A surface that mixes leucines and tyrosines with lysines and glutamates asks a binder to cover nonpolar side chains while leaving nearby charges paired or solvated. This was the problem posed by a largely helical site on bacterial pyrimidine-nucleoside phosphorylase, and the binder was an antibody Fv. All structures and binding outcomes described here were predictions, with no experimental measurements behind them.

Target sequence: MNTTELIRKKRNNEALTKEEILYLVNNFTKSKIPDYQFSAFLMSVYFNGMNKEETSALTEAMLYSGKVLNLNSIQGVKIYK

Starting Fv: VH: QVQLQESGPGLVAPSQSLSITCTVSGFSLTSYDVNWVRQPPGKGLEWLGMIAWNGSTDYNSALKSRLSISKDNSKSQVFLKMNSLHTDDTARYYCARDLNRHLEYWGQGTTLTVSS VL: DIVLTQSPASLSASVGETVTITCRASGNVSFYVAWYQQKQGKSPQLLVIYISFLEDGVPSRFSGSGSGTQYSLKINSLQPDDFGSYYCQHVSLSGSTFGGGTKLEIK

Predicted starting complex, target first:
């Protein structure tokens, strides 16, 4: 499991699992993901959206991250139910 | 470079109050959450509570009536206060930095003995 | 509140053996299970988060697993440096709970 593979998965409109979302958020908060790669992930979410399970997992992971990731840093993201 | 250090009174009589200070360096208290954990001699870890980057707090429900956590962001200090001490509060007290609700960096701890 | 029950409370094993420590939860914990190591006289150190994610610098001979209410930390090829106590932890937005601990003694 690696960041590039997960970004490609989301670009192809495939759903991410909770584990995969936790991997991305954990690695981003630890500065293991370059900003351009995390931006690519956010763009994939913007164009393809997220299902309810993905949205719940990402929202929860961002809340657990405290200030490092907050919902206000993700502008324009469309979330599908 | 991330460091946390606890300091406290060492010995306190029963029924009195405890105040322990956690001094941090290498990070800002406006960006990270800090937790308190204690460990009685020869026993396991017990989570006491936390203070978030924005100042909100959560406490161990069994101890909530006696605990207060506060901080001074400009002094890089977090404070643990516990009232109505009894001998069961004898323990090593740790502060630890939280990332994603997990405790990555710990202080060395400070020992509190509650004895008459 | 979630209660975590660790077993065994203590165990002894030889260098080179494989051991497994278990943590049973009283309710739903989802992915929010972590493991800590505490060597004698030292502060705890974070080993594993989200059931199976190894922290940086943790040897690959450590592995976490589990689902539902049953979680495990496995240590392959025990080394002398693995001596100490191990704690599981459940985390939530409102609080945290530790298991009772497992003392690992290496012969």
């Amino acid at each position: 499991m690696n960041t590039t593979e997960l970004i490609r998965k989301k670009r192809n409109n495939e759903a991410l699992t909770k584990e995969e979302i936790l991997y991305l958020v954990n690695n981003f908060t630890k500065s293991k993901i370059p900003d351009y790669q995390f931006s690519a992930f956010l763009m994939s979410v913007y164009f393809n959206g997220m299902n309810k399970e993905e949205t719940s997992a990402l929202t929860e992971a961002m809340l657990y991250s405290g200030k490092v990731l907050n919902l206000n840093s993700i502008q324009g993201v469309k979330i599908y139910k | 470079q991330v460091q946390l250090q606890e300091s406290g009174p060492g010995l306190v009589a029963p029924s009195q109050s405890l105040s322990i200070t956690c001094t941090v360096s290498g990070f800002s208290l406006t960006s990270y959450d800090v937790n308190w954990v204690r460990q009685p001699p020869g026993k396991g870890l017990e989570w006491l509570g936390m203070i978030a980057w924005n100042g909100s707090t959560d406490y161990n429900s069994a101890l909530k009536s006696r605990l207060s956590i506060s901080k001074d962001n400009s002094k890089s200090q977090v404070f643990l206060k516990m009232n109505s001490l009894h001998t069961d509060d004898t323990a090593r007290y740790y502060c630890a930095r939280d990332l994603n609700r997990h405790l990555e960096y710990w202080g060395q701890g400070t020992t509190l003995t509650v004895s008459s | 509140d979630i209660v975590l029950t660790q077993s065994p409370a203590s165990l002894s094993a030889s260098v080179g053996e494989t051991v497994t420590i278990t943590c049973r939860a009283s309710g739903n914990v989802s992915f929010y299970v972590a493991w800590y190591q505490q060597k004698q006289g030292k502060s705890p150190q974070l080993l594993v988060i989200y059931i199976s994610f190894l922290e940086d610098g943790v040897p690959s001979r450590f592995s976490g697993s589990g689902s539902g209410t049953q979680y495990s930390l496995k240590i392959n090829s025990l080394q002398p440096d693995d001596f100490g106590s191990y704690y599981c932890q459940h985390v939530s937005l409102s609080g945290s709970t530790f298991g009772g601990g497992t003392k690992l003694e290496i012969k």

Residues were numbered sequentially along each chain. In the starting design, which served as the first lead, light-chain Phe31, Tyr50 and Phe53 gathered around target Leu22, while light-chain Tyr32 and Leu93 and heavy-chain Arg101 surrounded target Tyr64. Light-chain Glu55 and Asp56 paired with target Lys30 and Lys32, respectively, and heavy-chain Trp53 rested on the target loop at Gly66 and Lys67.

In round 1, the light-chain Tyr50→Asp/Phe53→Met form was predicted to perform far worse against the target than the current lead, which was kept. Both original rings had covered target Leu22, the tyrosine also reaching target Asn26 and the phenylalanine target Glu19 and Tyr23. The variant could not be placed reliably, so its contacts were unknown, but a short acid and a flexible thioether plausibly made a poor cover for this patch.

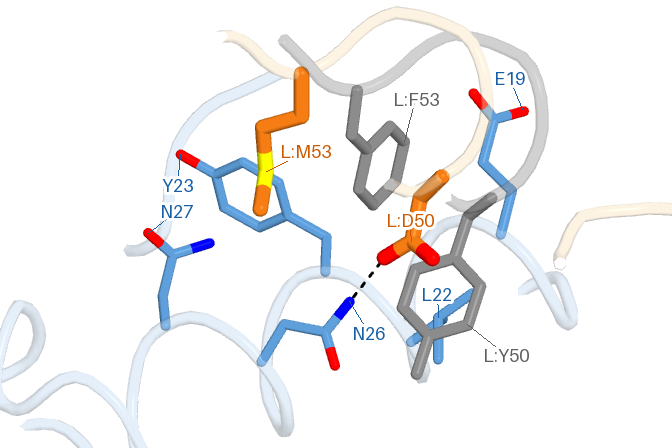
Light-chain Tyr50→Asp/Phe53→Met, with old side chains in gray, new ones in orange, and target Glu19, Leu22, Tyr23 and Asn26 in blue. Each close-up shows one of several predicted models, with close polar atoms joined by dashes; only those that persist from model to model count as bonds in the text.

In round 2, light-chain Tyr32→Phe/Glu55→Pro was expected to make the Fv a much looser binder, and the lead stood. The tyrosine had lain against target Lys18 and Tyr64 and hydrogen-bonded to target Glu60, while the glutamate had paired with target Lys30. No dependable pose emerged. The missing hydroxyl, the missing charge or proline's backbone constraint could each have contributed.

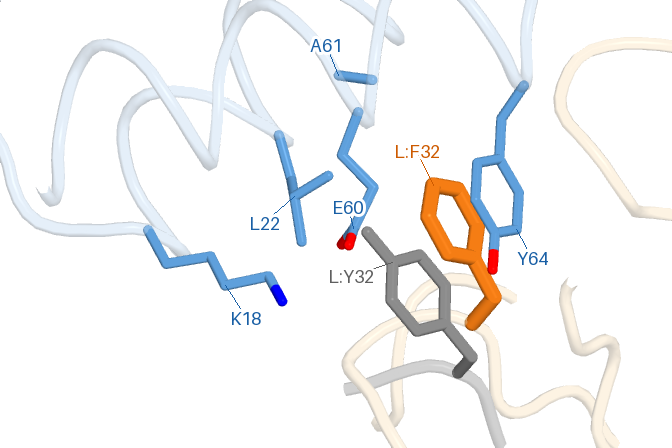
Light-chain Tyr32→Phe, laid onto the earlier design's pose, with target Lys18, Glu60 and Tyr64.

Round 3, heavy-chain Asn100→Lys/light-chain Ile49→Gln, yielded a binder modelled to grip far less firmly, and it was dropped. The asparagine had hydrogen-bonded to target Thr29 and contacted target Ser65, whereas the framework isoleucine had only grazed target Asn26 and Lys30. New contacts could not be assigned, but lysine may have been too long for the amide's place.

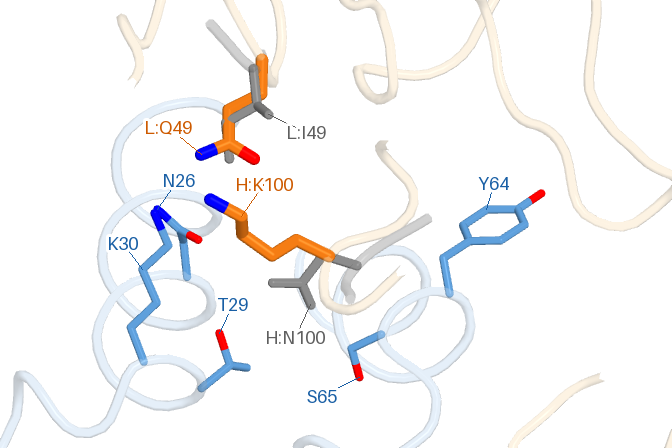
Heavy-chain Asn100→Lys/light-chain Ile49→Gln with target Asn26, Thr29, Lys30 and Ser65.

In round 4, predicted affinity for heavy-chain Trp53→Phe/light-chain Tyr32→Gly fell steeply, leaving the lead in place. The indole had spanned target Gly66 and Lys67, and the tyrosine had engaged target Lys18, Glu60 and Tyr64. The variant's position was uncertain, perhaps because aromatic surface had been removed from separate parts of the interface at once.

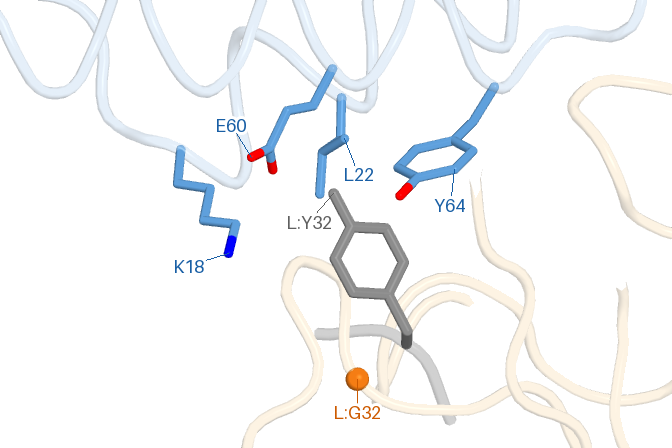
Light-chain Tyr32→Gly with target Lys18, Leu22, Glu60 and Tyr64.

For heavy-chain Asn100→Met/light-chain Glu55→Gln in round 5, the prediction was much worse binding, and neither mutation was kept. No clear bound arrangement was found. Methionine lacked the amide suited to hydrogen bonding with target Thr29, and glutamine lacked the charge that had met target Lys30, which suggested that similar bulk could not replace polar pairing.

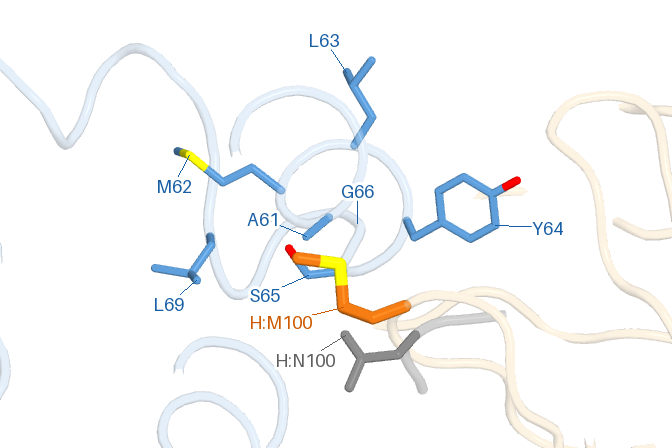
Heavy-chain Asn100→Met, laid onto the earlier design's pose, with target Tyr64, Ser65 and Gly66.

In round 6, light-chain Tyr50→Ile/Phe53→Met greatly weakened computed binding and was discarded. The rings over target Leu22 were again gone, with no trustworthy contacts in their place. Because nonpolar isoleucine also fared badly, the charge introduced in round 1 was unlikely to be the whole explanation. Aromatic shape may have mattered, although the shared methionine could have accounted for both results.

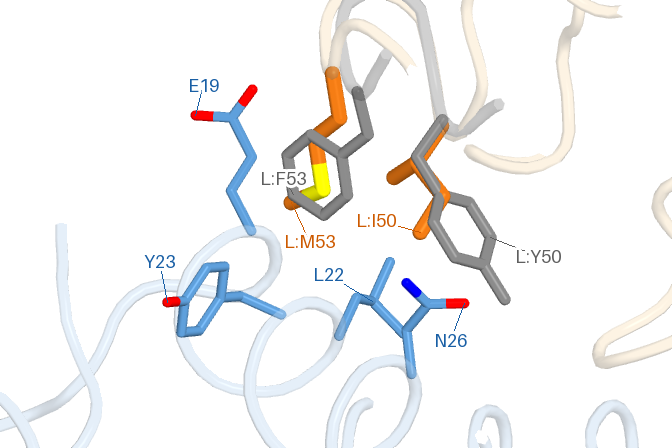
Light-chain Tyr50→Ile/Phe53→Met with target Glu19, Leu22, Tyr23 and Asn26.

In round 7, the heavy-chain Arg101→Ala/light-chain Tyr50→Val form performed far worse in the predictions than the current lead, which remained. The arginine had lain against target Tyr64, and the tyrosine against target Leu22 and Asn26. The new interface was unresolved, but both replacements were probably too short to reach those partners.

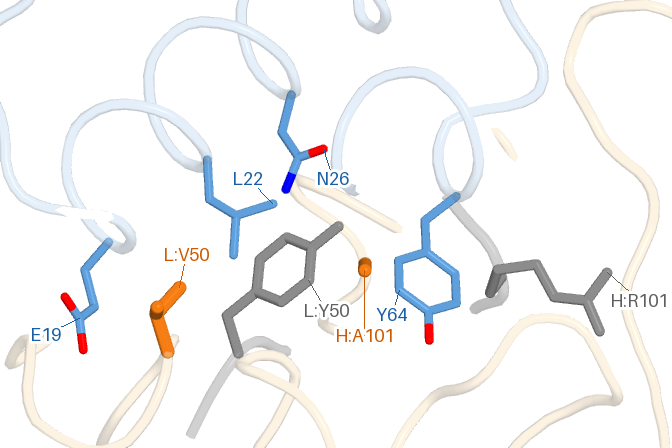
Heavy-chain Arg101→Ala/light-chain Tyr50→Val with target Leu22, Asn26 and Tyr64.

In round 8, heavy-chain Arg101→Lys/light-chain Asp56→Leu was predicted to give a much looser binder and was set aside. Lysine kept the positive charge but lacked the flat guanidinium group that may have suited target Tyr64. Leucine could not replace the salt bridge to target Lys32. Without a credible pose, neither explanation could be checked.

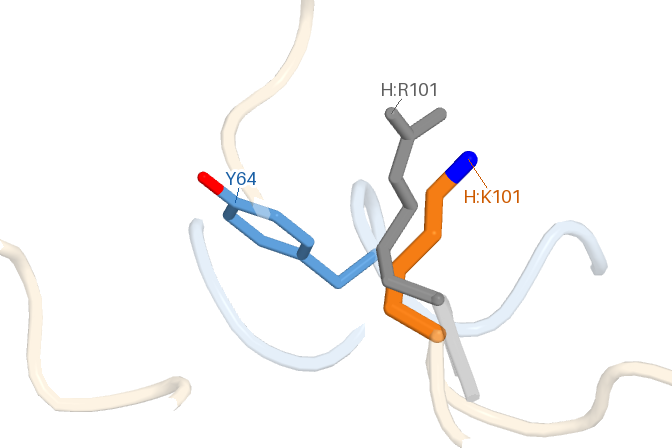
Heavy-chain Arg101→Lys with target Tyr64.

Round 9, heavy-chain Tyr32→His/Leu99→Tyr, yielded an Fv expected to hold the target far less firmly, so the lead was unchanged. The original tyrosine had only brushed target Val68, while the leucine had rested on target Lys30. A bulky ring may have crowded the leucine's niche, though the variant's placement was too doubtful to show this.

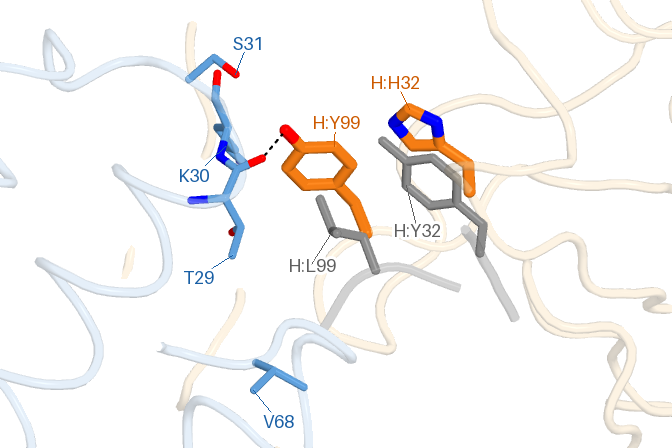
Heavy-chain Tyr32→His/Leu99→Tyr with target Thr29, Lys30 and Val68.

In round 10, predicted affinity for heavy-chain Tyr32→Asn/Trp53→Lys went down, and the pair was not adopted. Asparagine made no persistent contact where tyrosine had grazed target Val68. Lysine merely skimmed target Ser65 and Gly66, whereas the indole had covered target Gly66 and Lys67. The backbone hydrogen bond from heavy-chain Thr30 to target Lys67 also disappeared, suggesting that this edge of the interface had loosened.

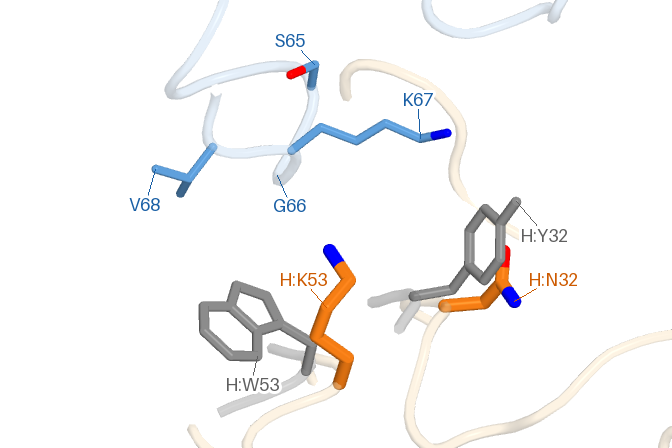
Heavy-chain Tyr32→Asn/Trp53→Lys with target Ser65, Gly66, Lys67 and Val68.

For heavy-chain Leu99→Pro/light-chain Leu93→Val in round 11, the expected result was much poorer binding, and the lead was retained. The heavy-chain leucine had contacted target Lys30, and the light-chain leucine target Leu63 and Tyr64. Their replacements could not be located with confidence. Proline may have distorted its loop, and valine may have lacked the necessary reach.

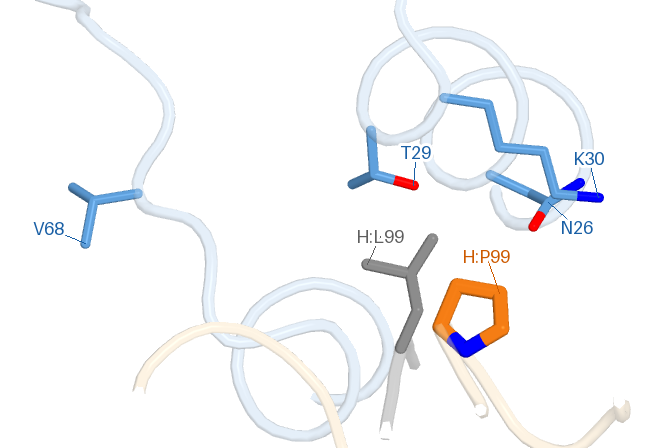
Heavy-chain Leu99→Pro with target Thr29, Lys30 and Val68.

In round 12, heavy-chain Leu99→Asn/Asn100→His sharply weakened modelled binding and was not carried forward. These neighbours had supplied packing against target Lys30 and Ser65 and a hydrogen bond to target Thr29. No reliable complex was obtained. Asparagine offered less nonpolar surface than leucine, and histidine may have presented its polar atoms at the wrong distance or angle.

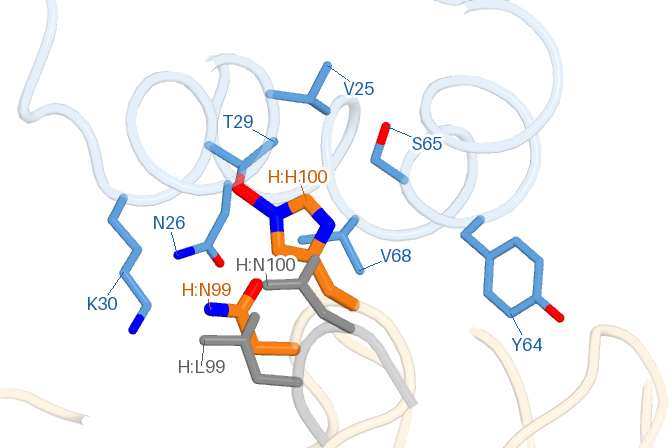
Heavy-chain Leu99→Asn/Asn100→His with target Thr29, Lys30 and Ser65.

In round 13, the light-chain Ile49→Arg/Val91→Ile form was computed to perform far worse than the current lead and was dropped. The original residues had made only marginal contact, isoleucine with target Asn26 and Lys30 and valine with target Tyr64, which did little to explain so large a loss. The new pose was indeterminate, but arginine may have repelled target Lys30.

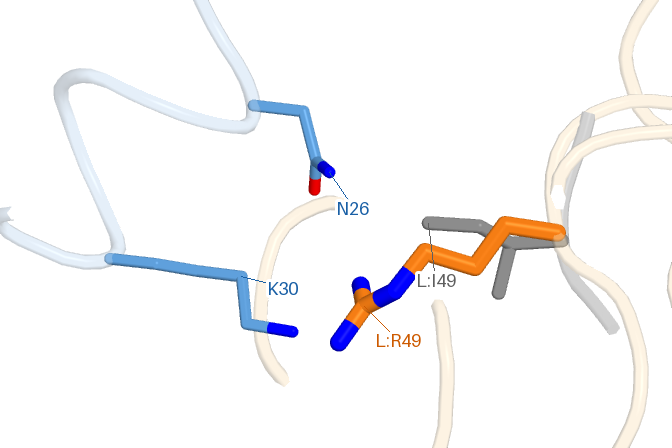
Light-chain Ile49→Arg with target Asn26 and Lys30.

In round 14, heavy-chain Glu104→Tyr/light-chain Phe31→Lys was expected to make a far looser binder, and the lead stayed. The glutamate had lightly touched target Lys30, while the phenylalanine had covered target Lys18, Glu19 and Leu22. Although the resulting contacts were unknown, removing an acid beside one target lysine and adding a base beside another seemed electrostatically unfavorable.

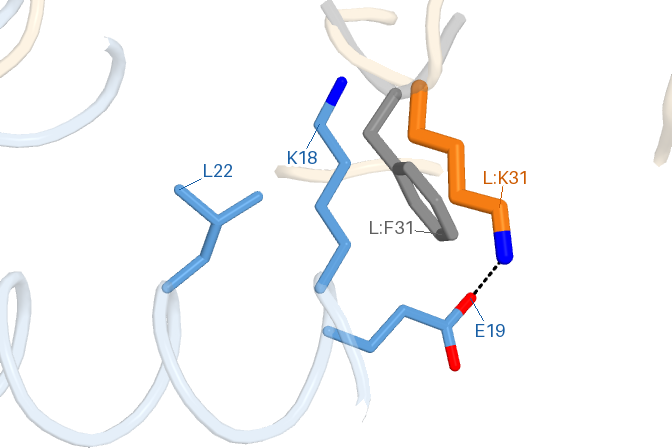
Light-chain Phe31→Lys with target Lys18, Glu19 and Leu22.

Round 15, heavy-chain Trp53→Lys/light-chain Phe53→Trp, yielded a binder predicted to grip less firmly, and it was not kept. Its orientation remained unsettled. As in round 10, the indole over target Gly66 and Lys67 was lost, so the effect of a larger ring near target Glu19, Leu22 and Tyr23 could not be judged separately.

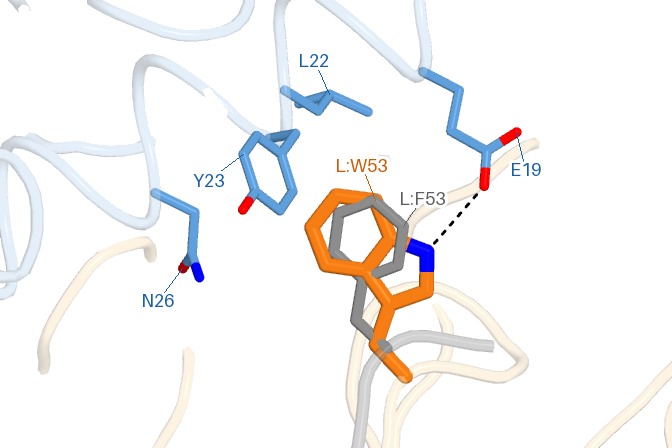
Light-chain Phe53→Trp with target Glu19, Leu22 and Tyr23.

In round 16, predicted affinity for heavy-chain Trp53→Phe/light-chain Tyr32→Phe dropped sharply, and the lead was kept. Both positions stayed aromatic, yet no convincing pose resulted. Rings alone thus appeared insufficient: the breadth of the indole over target Gly66 and Lys67, the hydrogen bond to target Glu60, or both may have been needed.

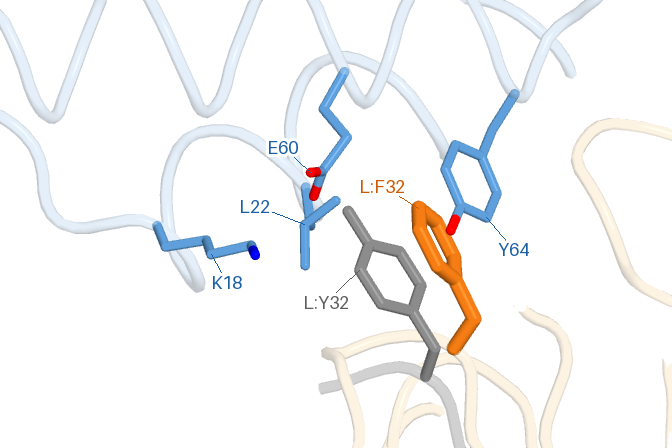
Light-chain Tyr32→Phe, laid onto the earlier design's pose, with target Lys18, Glu60 and Tyr64.

For heavy-chain Thr30→Ser/light-chain Val91→Tyr in round 17, the prediction was better binding, and this variant became the current lead. The new tyrosine lay against target Tyr64, which valine had scarcely reached, and heavy-chain Tyr32 settled onto target Val68. Serine kept only a light touch on target Lys67 in place of the backbone hydrogen bond. Added aromatic contact plausibly outweighed that loss, although neither mutation was tested alone.

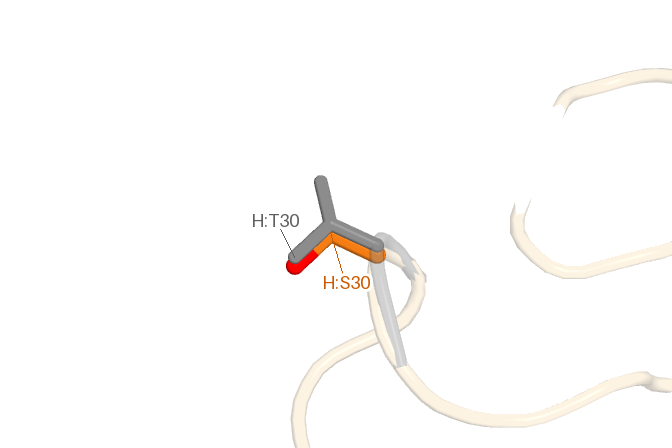
Heavy-chain Thr30→Ser, with no target residue near enough to be drawn.

In round 18, heavy-chain Ser30→Thr/light-chain Ile49→Val strengthened predicted binding relative to the new lead, and both mutations were kept. With threonine restored, the backbone hydrogen bond to target Lys67 returned. Valine grazed target Asn26 and Lys30 much as isoleucine had, while light-chain Phe53 regained contact with target Leu22. The recovered bond, a subtle repacking around the smaller valine, or both could have produced the gain.

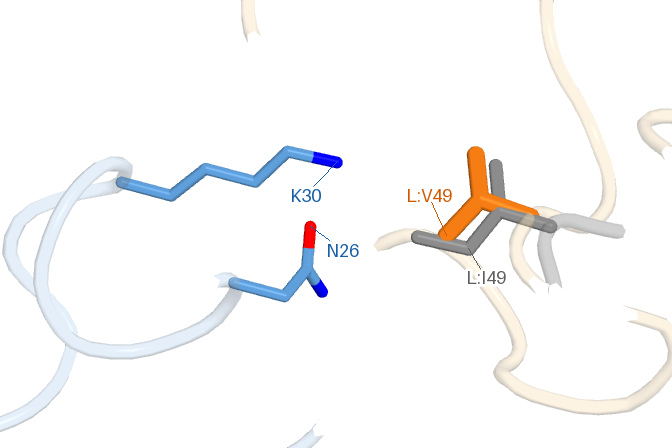
Light-chain Ile49→Val with target Asn26 and Lys30.

The best design overall came from round 18 and differed from the start only by light-chain Ile49→Val/Val91→Tyr. It was predicted to bind far better than the starting Fv, with moderate confidence in the modelled interface.

Final Fv: VH: QVQLQESGPGLVAPSQSLSITCTVSGFSLTSYDVNWVRQPPGKGLEWLGMIAWNGSTDYNSALKSRLSISKDNSKSQVFLKMNSLHTDDTARYYCARDLNRHLEYWGQGTTLTVSS VL: DIVLTQSPASLSASVGETVTITCRASGNVSFYVAWYQQKQGKSPQLLVVYISFLEDGVPSRFSGSGSGTQYSLKINSLQPDDFGSYYCQHYSLSGSTFGGGTKLEIK

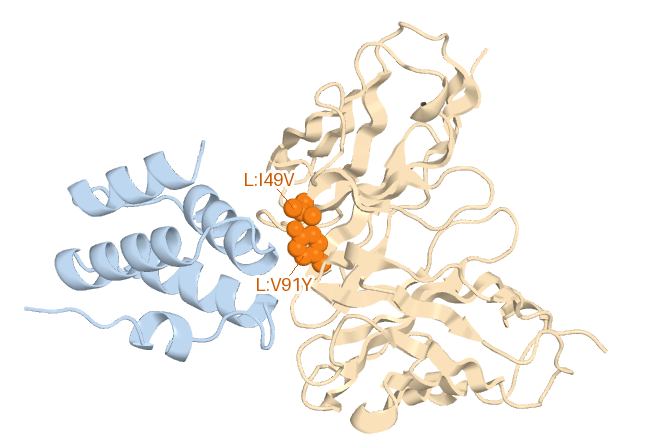
The whole final complex, with the target in pale blue, the binder in pale orange, and the light-chain Ile49→Val/Val91→Tyr side chains as orange spheres.

Taken together, the predictions favored broad side chains over the target's nonpolar patches. Aromatic light-chain Phe31, Tyr50 and Phe53 covered target Leu22, while light-chain Tyr32, Tyr91 and Leu93 joined heavy-chain Arg101 around target Tyr64. Heavy-chain Trp53, Tyr32 and Leu99 covered the target loop from Gly66 to Val68.

They also favored closely matched polar partners. Hydrogen bonds ran from light-chain Tyr32 to target Lys18 and Glu60, light-chain Ser30 to target Lys18, heavy-chain Asn100 to target Thr29, and heavy-chain Thr30 to target Lys67. Target Lys30 was met by the acids light-chain Glu55 and heavy-chain Glu104 and by a hydrogen bond from heavy-chain His102, with the small light-chain Val49 alongside. Light-chain Asp56 paired with target Lys32.

Because mutations came in pairs, preferences at single positions remained inferences. Within that limit, the predictions argued against shrinking the contacting rings, replacing the interface leucines or heavy-chain Asn100, removing the hydroxyl of light-chain Tyr32, and taking acids from or adding positive charge to the surroundings of the target's lysines.